Interviewer: The target is the flagellar basal body rod protein FlgB from Parvularculaceae: MFTDLKILHTASLLARHSVQRHSLVAENIANADTPGYKAKDLEPFAEAFAKSERAQMDARASGFAQQAFHAQKIETGGIASPDGNTVSLEDQMTRSTASVRDHETALTVYSKALAMMRATLGNRG

The starting design is a 75-residue minibinder: SNFLKMRAIVSILIHMPPEELEEVSEKIDEIIEKYKNGDASAMLDEIFKLLEKYAEDNPEMQAVIENYLKRVAAQ

Structure prediction before any mutation:
Amino acid sequence: MFTDLKILHTASLLARHSVQRHSLVAENIANADTPGYKAKDLEPFAEAFAKSERAQMDARASGFAQQAFHAQKIETGGIASPDGNTVSLEDQMTRSTASVRDHETALTVYSKALAMMRATLGNRG
Amino acid sequence: SNFLKMRAIVSILIHMPPEELEEVSEKIDEIIEKYKNGDASAMLDEIFKLLEKYAEDNPEMQAVIENYLKRVAAQ
Repeated sequence: MFTDLKILHTASLLARHSVQRHSLVAENIANADTPGYKAKDLEPFAEAFAKSERAQMDARASGFAQQAFHAQKIETGGIASPDGNTVSLEDQMTRSTASVRDHETALTVYSKALAMMRATLGNRG
Repeated sequence: SNFLKMRAIVSILIHMPPEELEEVSEKIDEIIEKYKNGDASAMLDEIFKLLEKYAEDNPEMQAVIENYLKRVAAQ
């Protein structure tokens, strides 16, 4: 049971990351006319995941508790409008599309992980 | 172990472009069916070989594969 859940863990992390990212995009768009607002996004999944894996290995070696996956919020940068706002709606649409793609990837990978597990368990013979 | 190999496969798939993932998903289903009464280890090996082929032009996937192979070789 729990071993099978670890196989699914990476796909679930990407799904959660993509939902958080989508929420930030929605927040940016809602603030596209807010003076001084700085657009935000999440640290790329691959980087946050690699950092989490290294931290988990270090924690085991040192005896500290395991760290949960965490992707940091980052400012996207870009040219500020005269009111100091950095939101680009075109950029946010691109980021929105990317977050939807990541979510779809997570769902497909989850499905294939389940299919492989069922086939592996069913072929014990 | 088969579970370690499955985890590596999942890690590789998560980095695959969505267009390729859809195609690979169908091929994975075909491989699973091919081995329905066969060896699970051979099934997973064939899936891993499929992913190596798709990784030839994808540095992120190549990095994941290389890292996995290093860990296996260090055991």

Where does it sit?

Designer: Binder helix 1 lies against target residues including I7, L14, V109 and M116, while helices 2 and 3 follow the target from R101 to N123. All structures and outcomes here are computed predictions, not experimental measurements. Each round edits the baseline, the best design so far.

Interviewer: Would L to Q at position 21, with I to F at position 32, make binding weaker or stronger?

Designer: Much weaker, the prediction says. On binder helix 2, L21 rests against target T105 and T108, and I32 against target A115. The variant cannot be placed reliably, so its contacts offer no explanation.

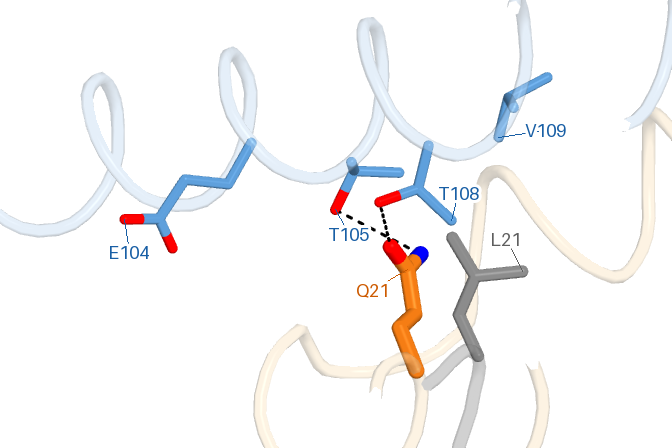
L to Q at position 21 near target E104, T105, T108 and V109, with the old side chain gray, the new orange and target residues blue. Dashes in these pictures mark polar contacts in a single prediction; only those that persist from model to model count as bonds in the text.

Interviewer: Does V to A at position 10, with L to Q at position 21, bind more tightly or more loosely?

Designer: Far more loosely, as modelled. Binder Q21 hydrogen-bonds to target T105 but leaves T108, and the smaller alanine on helix 1 loses target A113. A polar bond may not repay that lost packing.

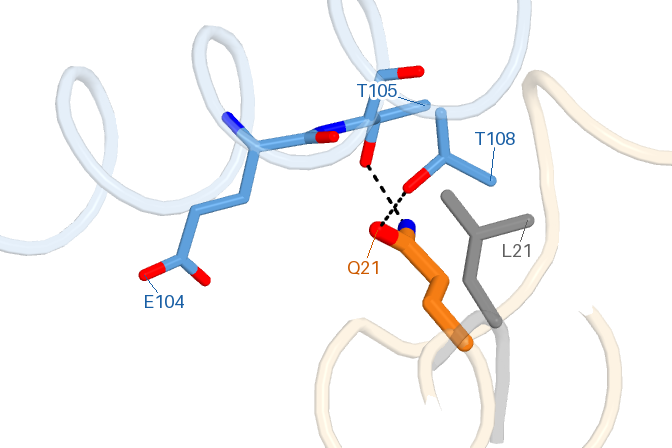
L to Q at position 21 near target E104, T105 and T108, with the old binder overlaid on the new pose.

Interviewer: Briefly, what do L to F at position 21 and I to V at position 47 do?

Designer: They greatly impair predicted binding. The ring adds target V109, but the shorter valine on helix 3 loses target M116. Contacts also disappear at binder F3, V10 and I28, suggesting a disturbed fit.

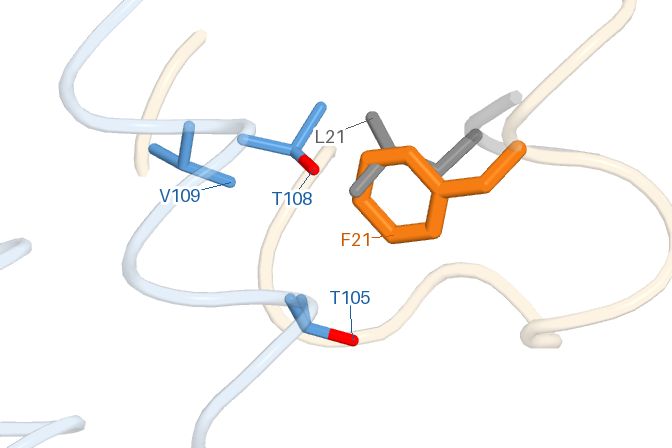
L to F at position 21 beside target T105, T108 and V109.

Interviewer: Do L to S at position 21 and A to E at position 40 raise, lower or preserve binding?

Designer: They are predicted to lower it sharply. Serine removes nonpolar bulk, and glutamate puts a charge where helix 3 meets target T120. Either could hurt, but there is no dependable pose to inspect.

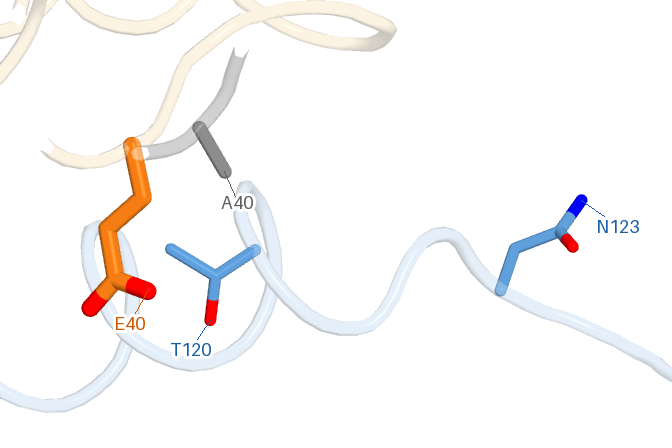
A to E at position 40 beside target T120 and N123.

Interviewer: Assume L to Q at position 21 and I to L at position 47. Is binding predicted to drop?

Designer: Yes, it is predicted to drop. Binder L47 keeps target M116, though binder L44 loses it, and glutamine again gives up target T108. A new salt bridge from binder R7 to target E53 apparently cannot compensate.

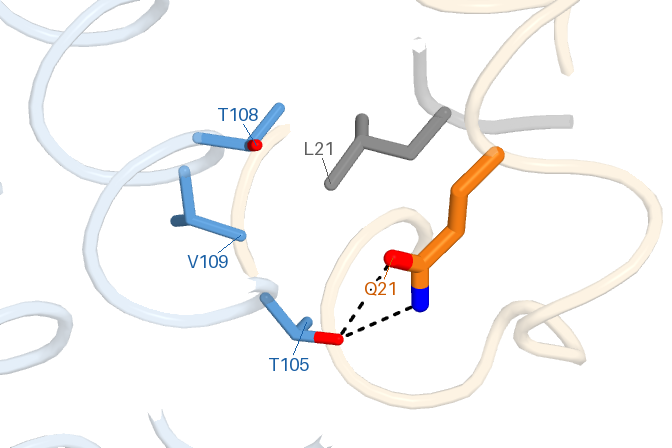
L to Q at position 21 beside target T105, T108 and V109.

Interviewer: Do I to D at position 28 and A to S at position 40 raise binding?

Designer: No, computed binding falls steeply. Binder I28 lies against target K112, and binder A40 against target T120. Making both polar may spoil that packing, though the variant's placement is too uncertain to tell.

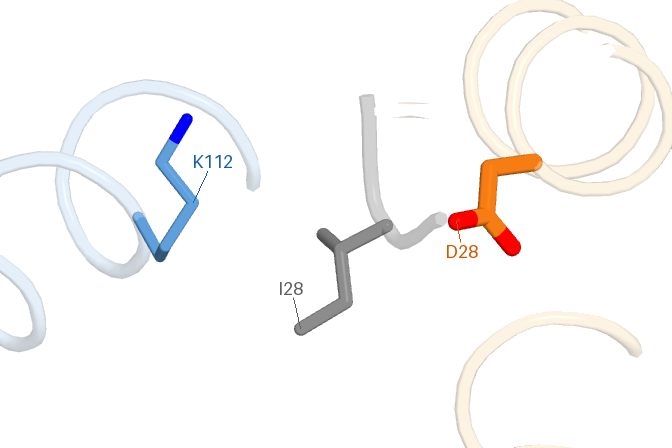
I to D at position 28 near target K112, with the variant overlaid on the earlier pose.

Interviewer: Is binding weaker or stronger with S to R at position 11 and E to Y at position 60?

Designer: Stronger, by prediction, and this becomes the baseline. Neither old residue holds a steady contact. Binder R11 now lies against target F49 and forms a salt bridge with E53, while the tyrosine on helix 4 covers target A46, E47 and A50. Both extend the interface, so either may help.

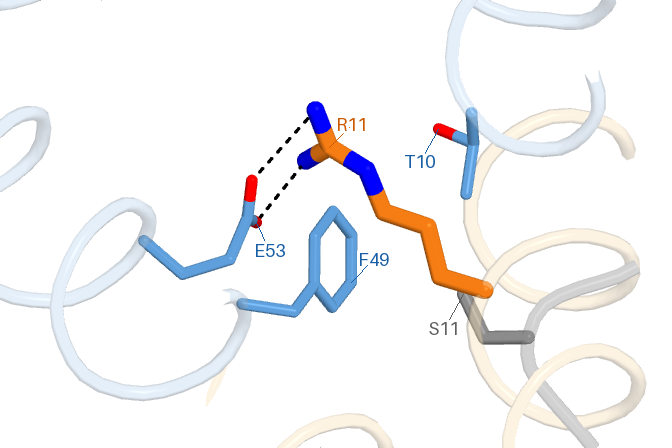
S to R at position 11 beside target T10, F49 and E53.

Interviewer: With L to N at position 21 and Y to K at position 60, is binding tighter or looser?

Designer: Looser than the new baseline, as modelled. Asparagine keeps target T105 and T108 and adds a hydrogen bond, but lysine loses the tyrosine's contacts. Binder I14 and H15 also lose packing, which may contribute.

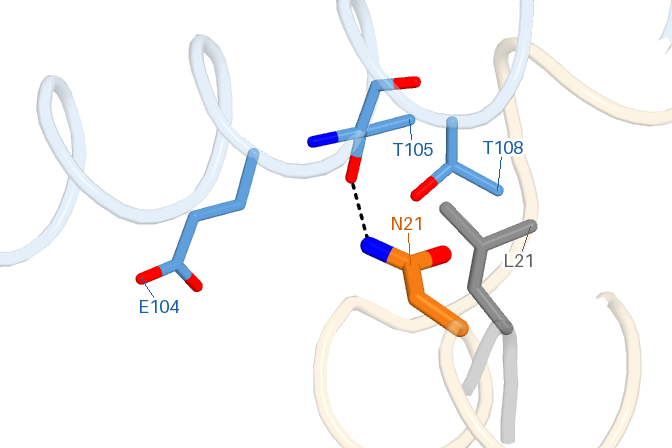
L to N at position 21 near target E104, T105 and T108, with the old binder overlaid on the new pose.

Interviewer: In short, what about E to D at position 19 and S to A at position 25?

Designer: Little predicted effect, so the baseline stays. On helix 2, the shorter acid still pairs with target R101. Alanine touches target K112 without serine's hydrogen bond, suggesting that bond is dispensable.

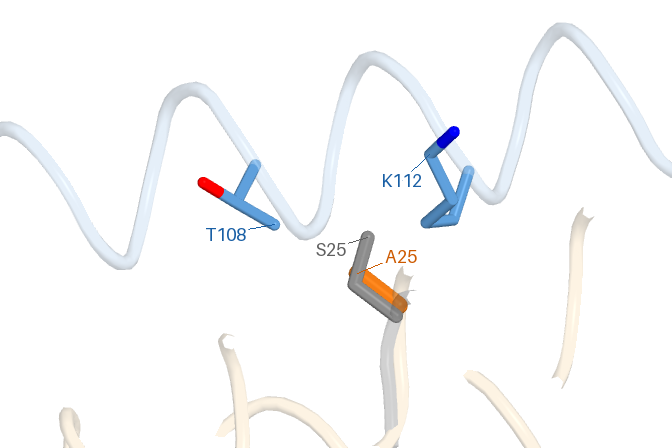
S to A at position 25 beside target T108 and K112.

Interviewer: Is binding raised, lowered or preserved by L to Y at position 21 and D to G at position 29?

Designer: Greatly lowered, in the prediction. No trustworthy pose emerges. Tyrosine may crowd the leucine's site, while glycine removes a salt bridge to target K112 and could loosen helix 2.

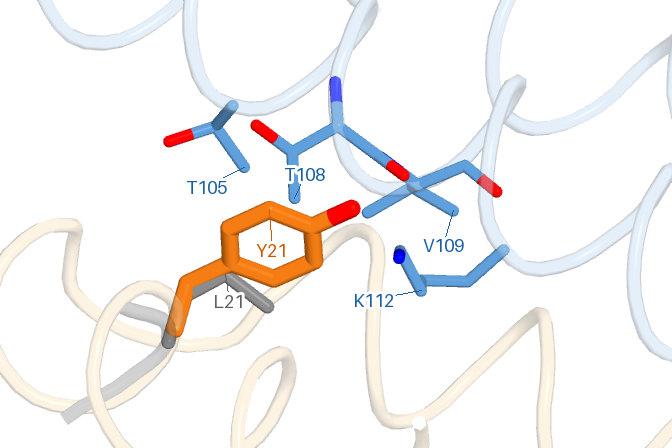
L to Y at position 21 near target T105, T108, V109 and K112, with the variant overlaid on the earlier pose.

Interviewer: Suppose I to V at position 47 and Y to T at position 60. Does binding fall?

Designer: Yes, it is expected to. Valine only grazes target M116, and threonine loses the patch around target A46. Both side chains seem too short.

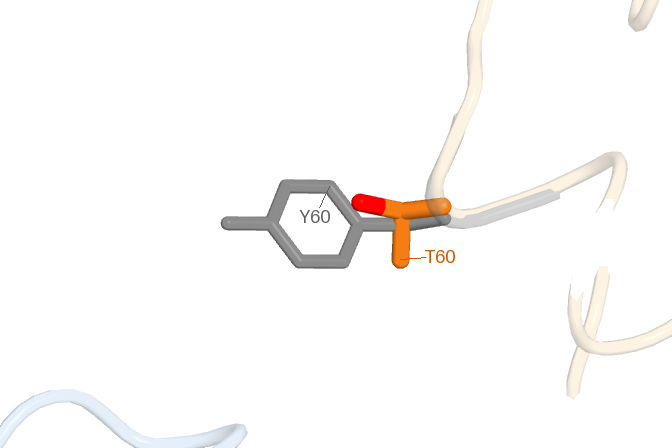
Y to T at position 60, with the old binder overlaid on the new pose and no target residue near enough to draw.

Interviewer: Say whether H to L at position 15 and K to E at position 70 raise binding.

Designer: They do in the prediction, and both enter the baseline. On helix 1, histidine touches only target A46, whereas leucine also reaches F45 and F49, whose rings suit a nonpolar partner. Binder position 70 has no lasting contact before or after, so leucine looks the likelier cause, though this round cannot separate them.

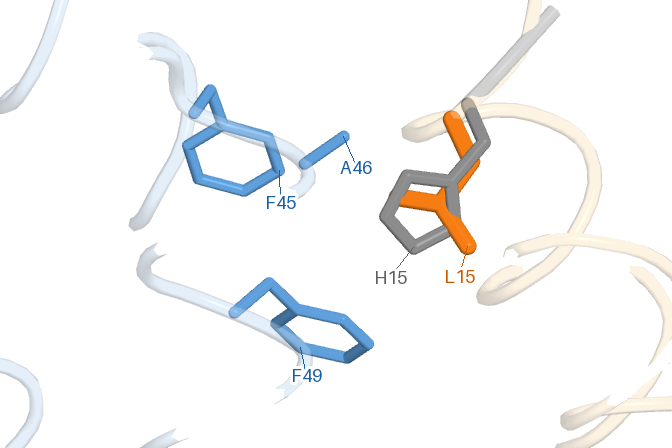
H to L at position 15 beside target F45, A46 and F49.

Interviewer: Would N to Q at position 2 and R to H at position 11 weaken or strengthen binding?

Designer: Probably neither; predicted binding is roughly equal, and the baseline stays. Glutamine just brushes target T120. Histidine loses the salt bridge to target E53 but keeps F49 and adds T10, so packing may matter more than charge here.

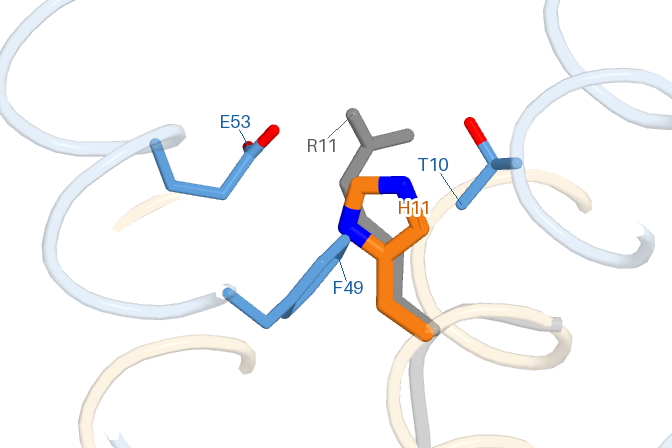
R to H at position 11 beside target T10, F49 and E53.

Interviewer: Does L to Y at position 13, with D to L at position 29, tighten or loosen binding?

Designer: It loosens modelled binding greatly. Tyrosine keeps target V109 and adds K112, but that lysine loses its salt bridge to binder D29 and its hydrogen bond to binder S25. The missing charge or the bulkier ring could be responsible.

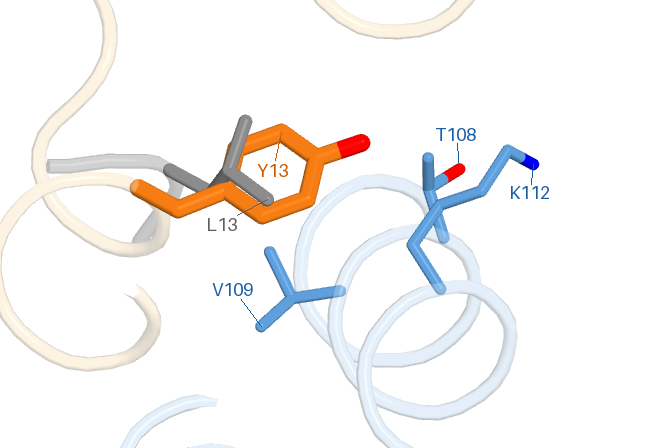
L to Y at position 13 beside target T108, V109 and K112.

Interviewer: Briefly, R to Q at position 11 and S to V at position 25?

Designer: No real predicted change, and neither is kept. Glutamine stays against target F49 and hydrogen-bonds to E53, while valine gives up the hydrogen bond to target K112. Again, arginine's charge and serine's hydroxyl look optional.

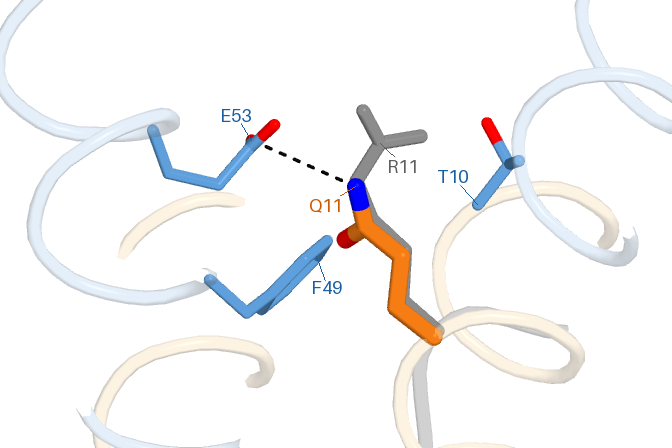
R to Q at position 11 beside target T10, F49 and E53.

Interviewer: Do M to R at position 43 and I to M at position 47 raise, lower or preserve binding?

Designer: They lower computed binding sharply. Arginine hydrogen-bonds to the backbone of target A119, and binder M47 keeps target M116, but binder positions 43 and 44 both lose that methionine. Its nonpolar cover probably suffers.

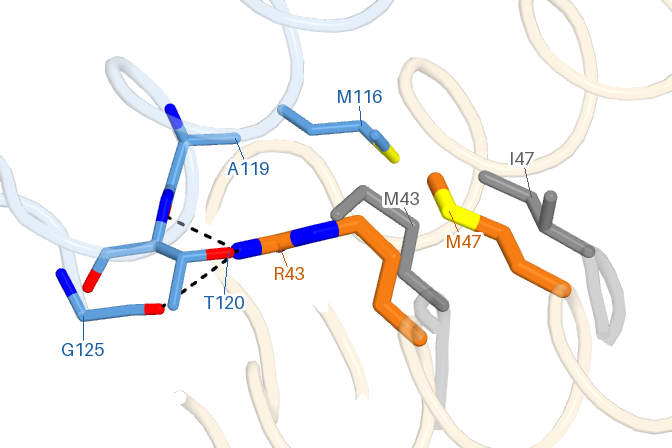
M to R at position 43 and I to M at position 47 beside target M116, A119, T120 and G125.

Interviewer: Assume I to L at position 32 and A to V at position 63. Is binding predicted to drop?

Designer: No, it is predicted to rise, and both are kept. Leucine holds target A115 and adds M116. Valine reaches target E53 and R54, which alanine does not, and its helix 4 neighbours V64, E66 and N67 gain contacts too. Either replacement may improve the fit.

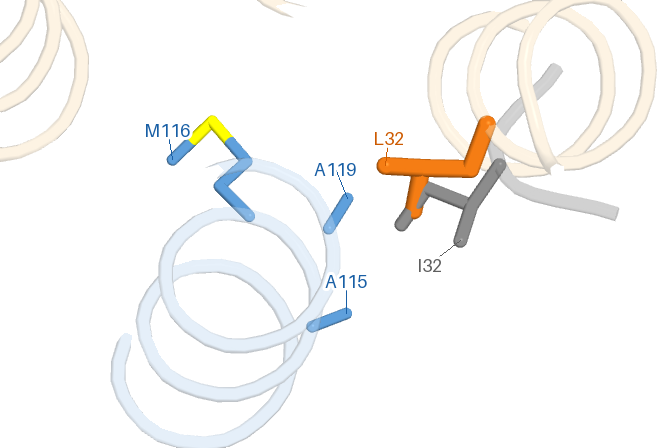
I to L at position 32 beside target A115, M116 and A119.

Interviewer: Which design comes out best overall?

Designer: That one, predicted to bind far better than the start. It carries R11, L15, L32, Y60, V63 and E70: SNFLKMRAIVRILILMPPEELEEVSEKIDEILEKYKNGDASAMLDEIFKLLEKYAEDNPYMQVVIENYLERVAAQ

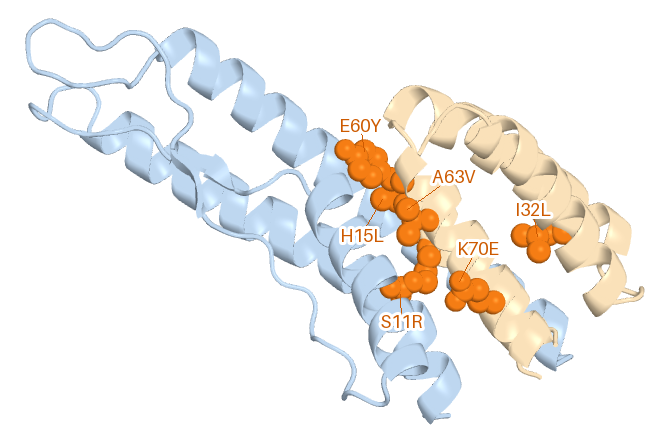
The final complex, with the target pale blue, the binder pale orange and side chains that differ from the start as orange spheres.

Interviewer: What does this target want from a binder?

Designer: The predictions favor broad nonpolar packing with charged partners alongside. That means binder V10, L13 and I14 along target V109 and A113, binder L21 against target T105 and T108, and binder M6, I9, L32 and I47 around target M116, with binder M43 nearby. They also favor an acid at position 29 facing target K112.

For target F45 through R60, they favor leucine at binder position 15, tyrosine at 60, valine at 63, and a side chain at 11 that reaches target F49, charged or not. Binder E70 ends up paired with target R60. Positions 2, 19 and 25 appear tolerant.

They disfavor polar or aromatic replacements at 21, reshaping 47, shrinking 10, introducing charge at 28, 40 or 43, and losing the acid at 29 or the ring at 60. Because the replacements come in pairs, each single-position preference remains an inference.